Nanobody variants against the FDX-ACB domain of phenylalanine–tRNA ligase

The binder covers a surface built mainly from β-strands, where aromatic side chains and small alanines lie among aspartates, with helices and loops adding arginines and other polar groups. This surface belongs to the FDX-ACB domain of the phenylalanine–tRNA ligase beta subunit from Corynebacterium efficiens, and the binder is a 121-residue nanobody. Every structure and binding outcome described here is computed, not measured.

Target sequence: SAFPALHQDIALVVDETVPAEQVRAVVEEGAGELVETVELFDVYRSEQLGEGKKSLAFSLLFRAPDRTLTDEEANVARLAAAELAKERLGAEMR

Starting nanobody: EVQLVESGGGVVQPGGSLRLSCAASGFTISDFVMYWYRQAAGIERELIARIFTSGGAFYVDSVKGRFTISRDNSENTMYLQMNSLRAEDTGLYYCAARDIGVLAPDDGMYWGQGTLVTVSS

Here is the predicted structure of the unmutated complex.
């Protein structure tokens, strides 16, 4: 596409036992057709998250083939991804 | 209260350098993903760099090799060293922070007020 991409990030807290790739795949599914890539870029662990938890930070790159996306359109998709991750994996958005 | 205050913007000739600072309060910067964004007139803000909680960094292609993001944990301050500046680097530069696990959950990023960088002859 000749149209510019929009970058957004999402951070999701999951149980340590949930594989990061499973979370990435659910985020990609929930973000829908406008998402071009979903990449894990940071993993955070601390006692403040609680025993057996990790926080996964993903970069989402959004692009439409036929127009420039607005921040609001990308944010709607990002929030939909978070909601699906919560429903499927018990993920809590940060 | 979380606050981010940028400084260091100014007018510079093409090929020149500037160093931007982002002083943070209300949180420890090494526990957050920290970002630099810029906004040219008439377009939406764009990510240009981020520094991970681990200390690793990401740069968009247009600044890679010219800009360096860093932090000084003792001063709770993030920096952006900008070298080989070009006219297209002109814009309002924002620092931002995302809590990925330290504070209570709240969807969103904390933003500074921005500092203006003008690259012109």
């Amino acid at each position: 596409s000749a149209f510019p991409a929009l970058h957004q990030d999402i951070a999701l807290v999951v149980d340590e036992t949930v594989p990061a790739e499973q979370v990435r795949a659910v985020v990609e599914e929930g973000a829908g057709e406008l998402v071009e890539t979903v990449e894990l870029f940071d993993v955070y662990r601390s006692e403040q998250l609680g025993e057996g938890k990790k926080s996964l930070a993903f970069s989402l790159l959004f692009r439409a083939p036929d127009r420039t996306l607005t921040d609001e359109e990308a944010n709607v998709a990002r929030l939909a991804a978070a909601e699906l991750a919560k429903e499927r994996l018990g993920a809590e958005m940060r | 209260e979380v606050q981010l205050v940028e400084s260091g913007g100014g007018v510079v000739q093409p090929g020149g350098s500037l160093r931007l600072s982002c002083a943070a309060s209300g949180f420890t910067i090494s526990d957050f993903v920290m970002y630099w964004y810029r906004q040219a007139a008439g377009i939406e803000r764009e990510l240009i760099a981020r520094i991970f909680t681990s200390g690793g960094a990401f740069y968009v292609d247009s600044v890679k090799g010219r800009f360096t993001i860093s932090r000084d944990n003792s001063e709770n301050t993030m920096y952006l060293q900008m070298n080989s500046l070009r006219a297209e680097d002109t814009g309002l530069y924002y620092c931002a922070a995302r809590d990925i696990g330290v504070l209570a959950p709240d969807d969103g990023m904390y933003w500074g007020q921005g500092t203006l960088v003008t690259v012109s002859s």

Numbering runs sequentially along each chain and follows no antibody scheme. At the start, the binder's CDR1 and CDR2 loops meet target His7, Asp9, Phe41, Asp42 and Tyr44, while CDR3 reaches target Ala11, Arg78 and Arg94. Each candidate carries one or more swaps in the binder and is compared with the baseline, the best design up to that point.

F52S is predicted to enhance affinity. In CDR2, Phe52 rests against target Phe41 and Asp42, and the much smaller serine keeps both partners, so the ring appears dispensable. Binder Thr53 and Val102 lose their packing against target Tyr44, and the contacts offer no clear reason for the gain. This candidate becomes the baseline.

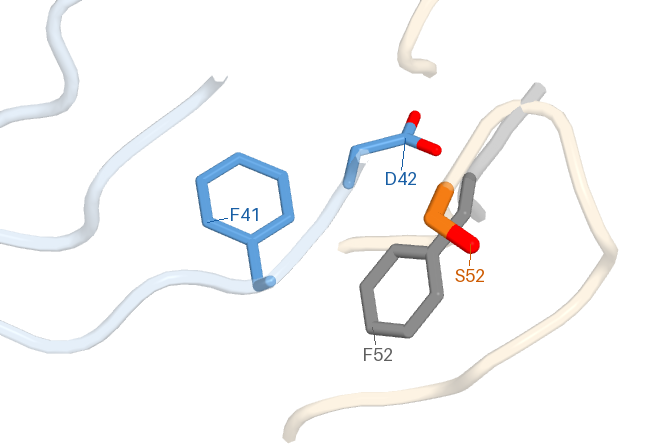
F52S beside target Phe41 and Asp42, with the old side chain gray, the new one orange and target residues blue. Here and below, any dashes link polar atoms that lie close in one sampled model; the text counts only contacts that most of the models share.

For S52Y+T53P, the computed verdict is strongly destabilizing for binding. In the baseline, CDR2 residue Thr53 hydrogen-bonds to target Asp42 through both backbone and side chain. Proline has neither an amide hydrogen nor a hydroxyl to offer, and tyrosine restores bulk next door. Either could contribute, but the candidate has no reliably modelled complex to inspect.

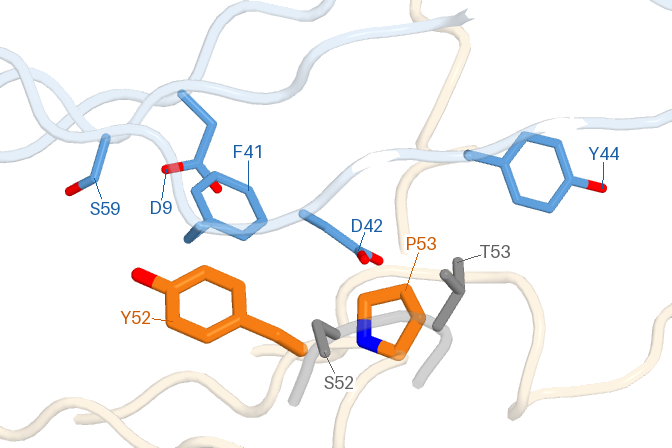
S52Y+T53P with target Phe41, Asp42 and Tyr44.

T53P+A104L gives a worse predicted binder. Pro53 lies against target Tyr44 and gives up the hydrogen bonds to target Asp42, while Leu104 in CDR3 only grazes the surface, as alanine does. The binder shifts, bonding its Ser54 to target Asp42 and its Gly101 backbone to that of target Arg94, apparently without making up the loss.

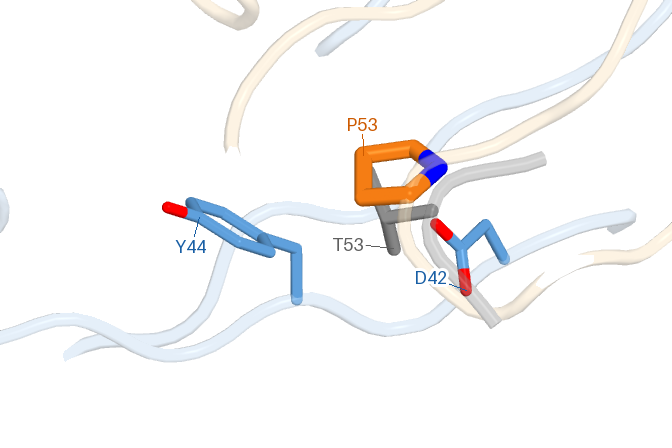
T53P with target Asp42 and Tyr44.

After S52G+A104V, the modelled interface is plausibly less stable. Gly52 loses the serine's contact with target Phe41 and scarcely reaches Asp42, and Val104 only brushes target Arg78. The binder moves, and its Ile100 parts from target Asp42. Position 52 may need at least a small side chain, although the two swaps are not separated.

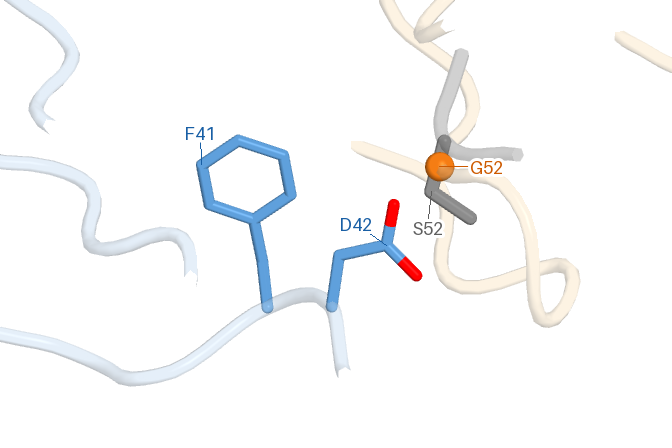
S52G with target Phe41 and Asp42.

T53R is expected to reduce affinity. Arginine keeps the backbone hydrogen bond to target Asp42 and replaces the hydroxyl's bond with a salt bridge. It also bonds to the backbone of target Val43 and leans on Tyr44. These contacts look favorable and do not explain the result, though ordering a long, flexible side chain may cost more than they return.

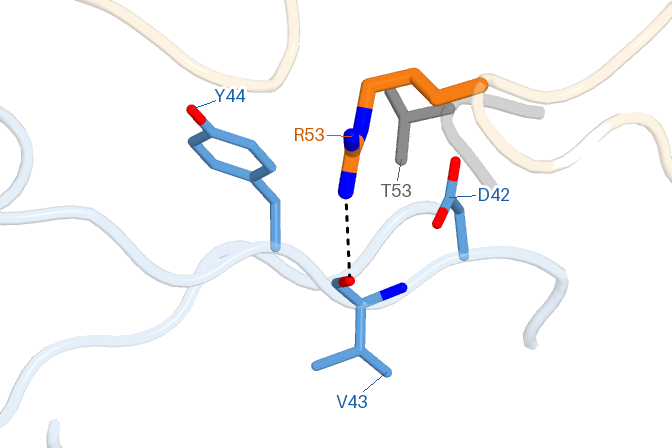
T53R with target Asp42, Val43 and Tyr44.

The predicted verdict on S54H+L103W is neutral for binding. In CDR2, His54 exchanges the serine's faint contact with target Asp42 for a hydrogen bond to the target's Val43 backbone. In CDR3, Trp103 keeps the leucine's contact with target Arg94 and extends to Glu92. The added reach brings no evident benefit, and the baseline still carries F52S alone.

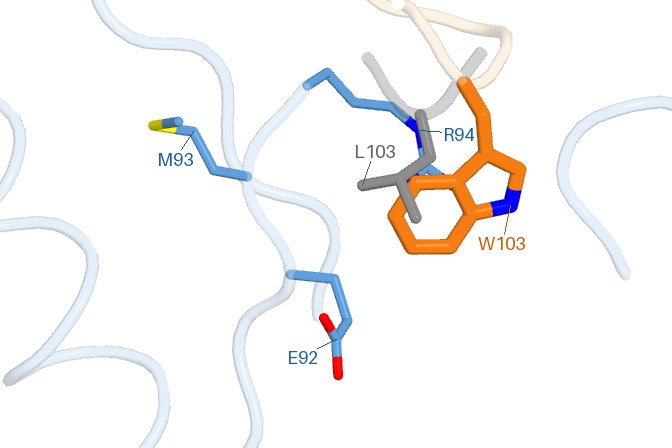
L103W with target Glu92, Met93 and Arg94.

V33R+R50L yields a far worse predicted binder, with no dependable placement on the target. In the baseline, Val33 of CDR1 and Arg50 of CDR2 both press against target Phe41, and Arg50 forms a salt bridge with target Asp9. The swaps remove that charge and put a long, charged residue at a small hydrophobic contact, and either change could be responsible.

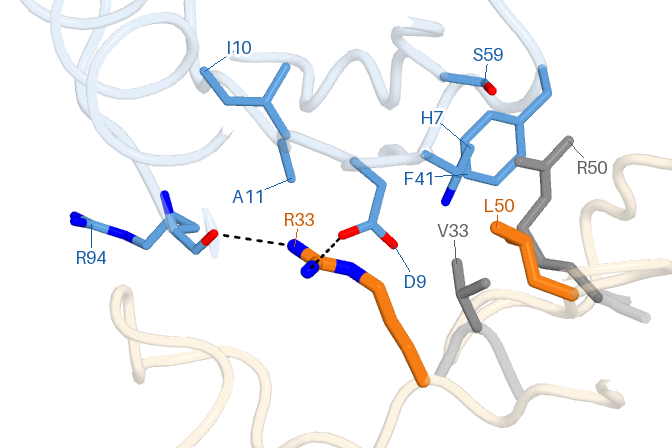
V33R+R50L with target His7, Asp9, Phe41 and Ser59.

With R50H+T53S, the computed interface is plausibly much less stable, and the binding geometry is uncertain. Histidine is shorter than arginine and mostly uncharged, so it is unlikely to sustain the salt bridge to target Asp9. Serine retains a hydroxyl that could serve target Asp42. Chemistry therefore points toward position 50, although neither swap is tested alone.

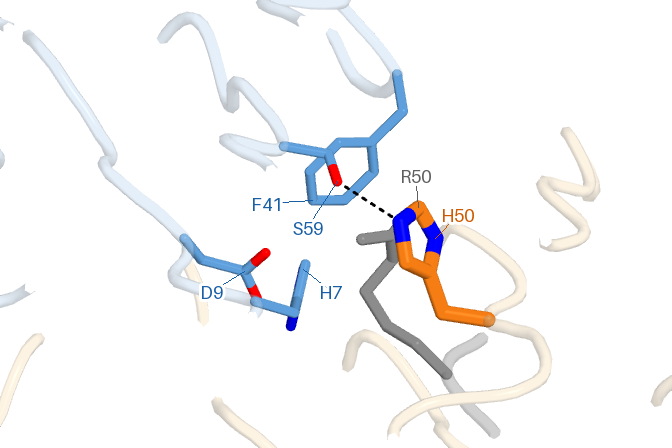
R50H with target His7, Asp9, Phe41 and Ser59.

G101R is predicted to be affinity-reducing. Gly101 in CDR3 makes only glancing contact with target Tyr44, Leu49 and Arg94, whereas arginine lies along Tyr44 and Leu49 and hydrogen-bonds to target Gln48. The new contacts do not account for the decline. One possibility is that the loop relies on glycine's small size or backbone freedom here.

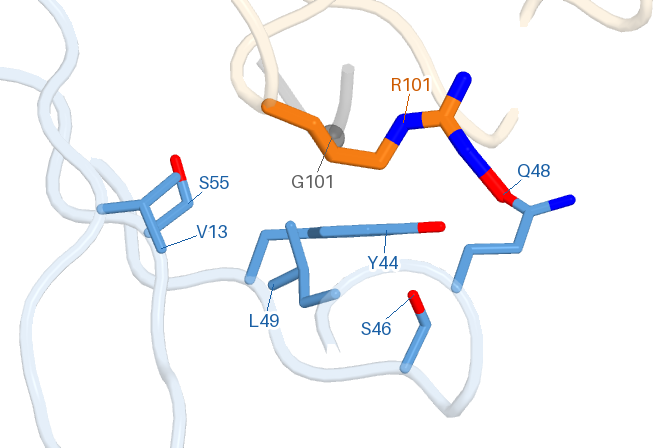
G101R with target Tyr44, Gln48 and Leu49.

For Y35F+F58W, the computed verdict is neutral. Phe35 in CDR1 still touches target Asp9 but lacks the hydroxyl that bonds to it, and Trp58 in CDR2 sits against target His7 as phenylalanine does. The salt bridge to Asp9 passes from binder Arg50 to binder Arg98, which may compensate by keeping the acid paired. Neither swap is carried forward.

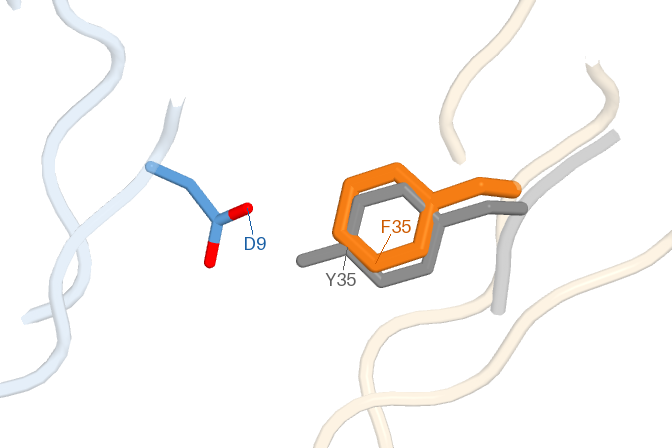
Y35F with target Asp9.

T53N+V102Q makes a much worse binder in the prediction, and no trustworthy complex emerges. Asparagine can donate hydrogen bonds, but its geometry may suit target Asp42 less well than threonine's. Val102 in CDR3 has only a marginal contact with target Arg94 to lose, although glutamine could also alter the loop.

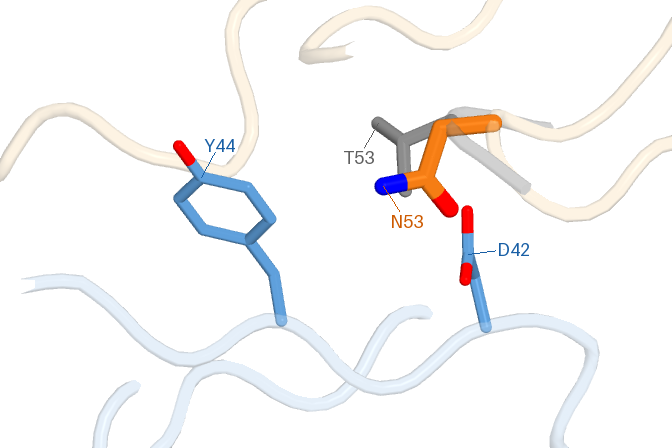
T53N with target Asp42 and Tyr44.

The modelled interface after S52Y+V102G is plausibly less stable. Tyr52 meets target Phe41 but loses the serine's contact with target Asp42, while Gly102 gains a backbone hydrogen bond to target Arg94. A penalty for a ring at position 52 would agree with the earlier preference for serine over phenylalanine, but this pair cannot establish it.

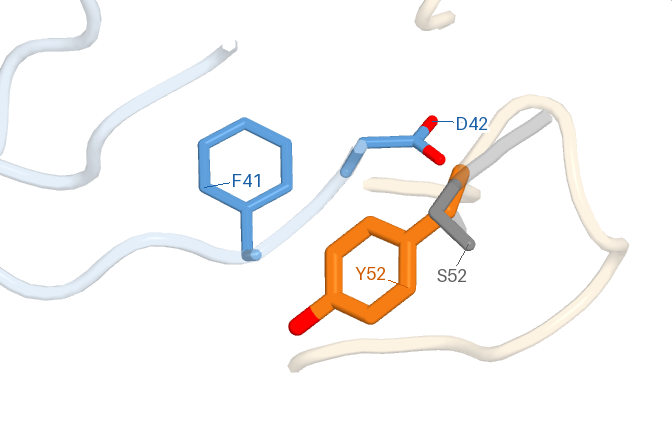
S52Y with target Phe41 and Asp42.

A57T+A104L is predicted to be affinity-enhancing. Binder position 57 in CDR2 has no persistent target contact with either side chain, and Leu104 only skims target Arg94. Elsewhere, binder Thr53 regains its packing against target Tyr44. The benefit may be indirect, perhaps through loop positioning, and cannot be assigned to either swap. Both join F52S in the baseline.

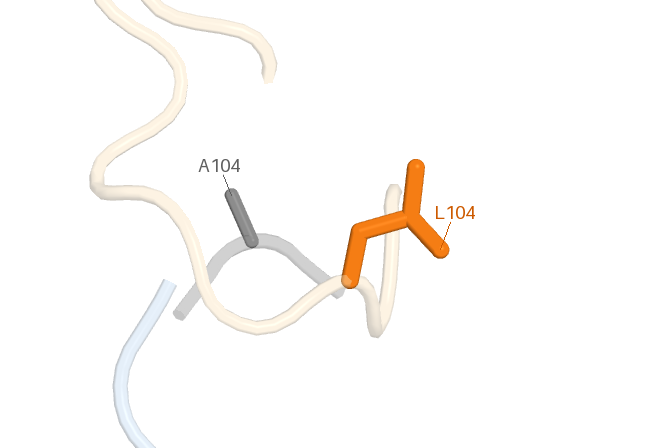
A104L, with the old binder laid onto the new pose and no target residue near enough to draw.

The computed verdict on G101D is strongly destabilizing for binding. The baseline glycine lightly touches target Tyr44, Gln48 and Leu49, and the aspartate candidate cannot be placed with confidence. A carboxylate would find no positive partner among those residues. Because arginine also fares worse here, a need for glycine's compactness or flexibility is a likelier common cause than the sign of the charge.

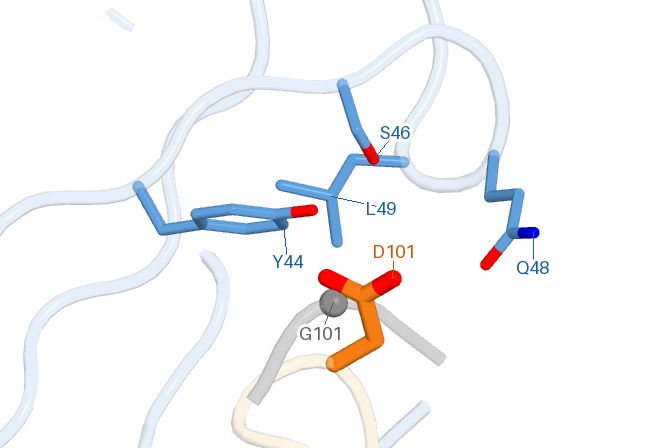
G101D with target Tyr44, Ser46, Gln48 and Leu49.

T53Y gives a far worse predicted binder. Tyrosine keeps the backbone bond to target Asp42, spreads over Val43 and Tyr44, and bonds to the Tyr44 backbone. The threonine hydroxyl's bond to Asp42 disappears, though binder Ser52 and Ser54 now bond to that residue. Meanwhile, binder Ile100 loses its contact with Asp42 and its backbone bond to target Ser55, suggesting that bulk in CDR2 is accommodated at the expense of CDR3.

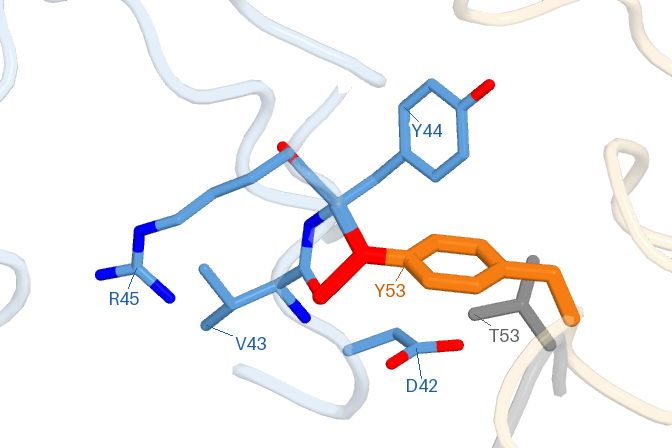
T53Y with target Asp42, Val43, Tyr44 and Arg45.

After I100F, the predicted interface is plausibly less stable. Ile100 in CDR3 fits against target Ala11, Asp42 and Tyr44. Phenylalanine retains Ala11, Tyr44 and the backbone bond to target Ser55, but trades Asp42 for target Asp9 and Ala57. Binder Ser52 also loses its hold on Asp42. A branched aliphatic side chain appears to fit this site better than a broad ring.

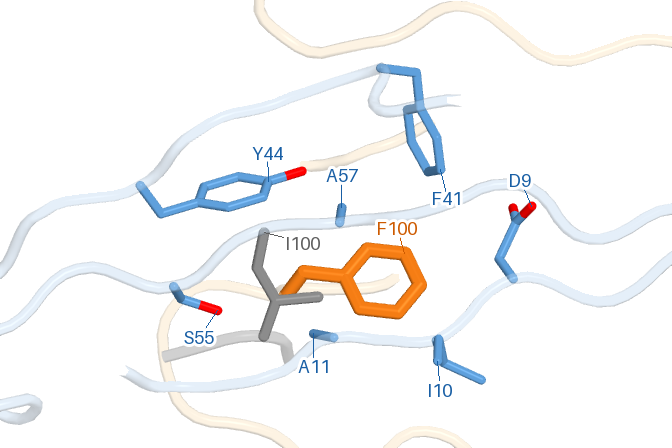
I100F with target Asp9, Ala11, Tyr44, Ser55 and Ala57.

R50G+F58Y is expected to reduce affinity sharply, and it leaves no credible bound arrangement. Glycine removes the side chain that pairs with target Asp9, lies against Phe41 and hydrogen-bonds to Ser59. Tyrosine merely adds a hydroxyl to the ring beside target His7. Losing Arg50 is the likelier cause, in line with the earlier replacements there, although each comes with a second swap.

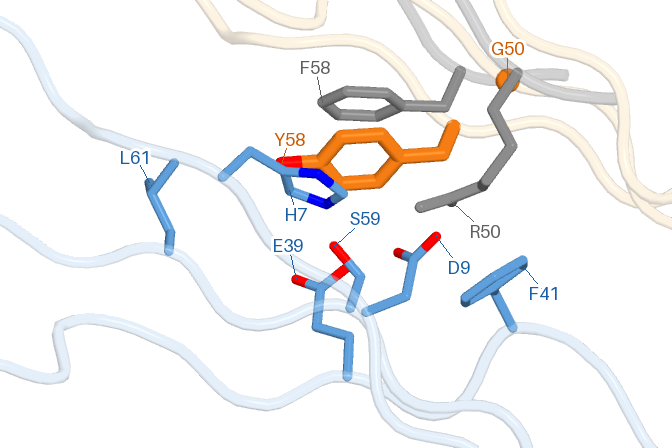
R50G+F58Y with target His7, Asp9, Phe41 and Ser59.

For V102G, the computed verdict is strongly stabilizing for binding, and the swap enters the baseline. Glycine, like valine, hardly touches target Arg94, but its neighbors rearrange. Binder Leu103 moves from Arg94 to target Gln48, and binder Asp107 gains a salt bridge with Arg94, while binder Arg50 loses its bond to target Ser59. Glycine may let CDR3 settle more favorably. The result also points to tyrosine as the liability in S52Y+V102G, although the baselines differ.

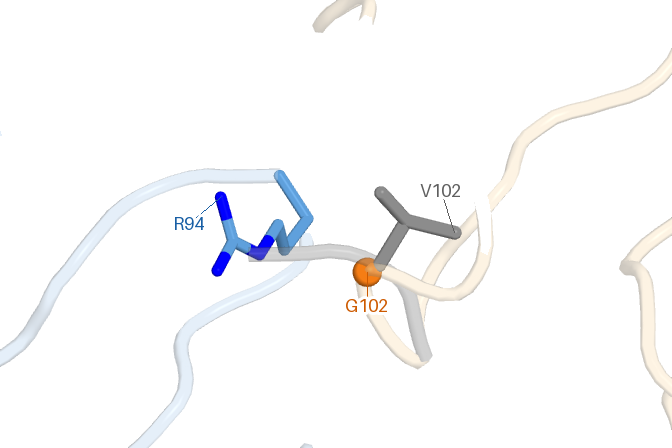
V102G with target Arg94.

Y35L+G102E produces a worse predicted binder. Leu35 loses the tyrosine's hydrogen bond to target Asp9 and most of its contact there. Glu102 rests against target Leu49 and Arg94 and forms a salt bridge with the latter. That pairing apparently fails to offset the loss of the ring, of glycine's flexibility, or of both.

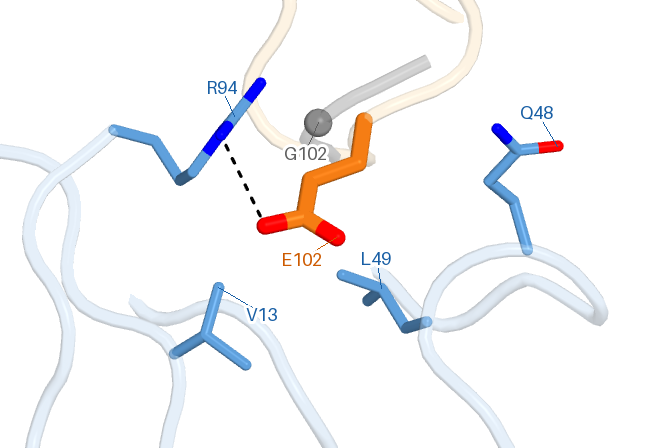
G102E with target Val13, Gln48, Leu49 and Arg94.

The best design overall is F52S+A57T+V102G+A104L. Its interface is modelled with confidence, and it is predicted to bind far better than the starting nanobody.

Final nanobody: EVQLVESGGGVVQPGGSLRLSCAASGFTISDFVMYWYRQAAGIERELIARISTSGGTFYVDSVKGRFTISRDNSENTMYLQMNSLRAEDTGLYYCAARDIGGLLPDDGMYWGQGTLVTVSS

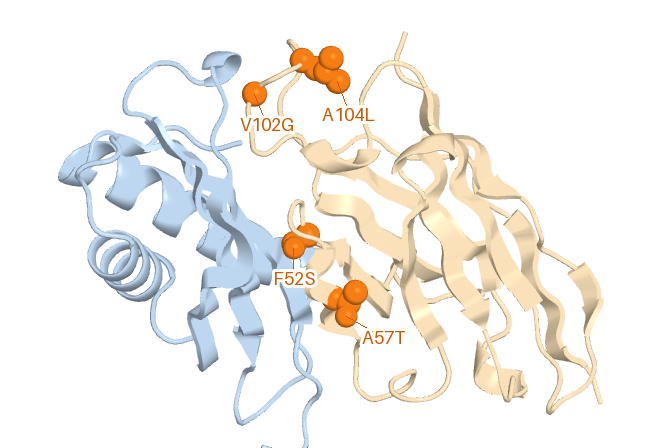
The whole final complex, with the target pale blue, the binder pale orange and side chains that differ from the start as orange spheres.

The predictions favor a binder that satisfies the target's strand aspartates while covering the nearby aromatic residues. Binder Arg50 supplies a positive charge for target Asp9, supported by an aromatic residue at position 35, and binder Thr53 offers its backbone and a compact hydroxyl side chain to target Asp42. Binder Val33 and a small Ser52 cover target Phe41, a ring at position 58 meets target His7, and binder Asp31 bonds to target Tyr44. In CDR3, the favored pattern is a branched Ile100 against target Ala11 and Tyr44, followed by glycines at 101 and 102, with Leu103 reaching target Gln48 and Asp107 pairing with target Arg94. Binder Thr57 and Leu104 are favored together despite little direct contact.

The predictions disfavor candidates that replace binder Arg50 or Thr53, put a ring at 52 or 100, or add a charged side chain at 101, although the evidence at position 50 comes only from paired swaps. On this surface, larger side chains often add contacts without improving predicted binding, and the fit of the whole loop appears to matter more.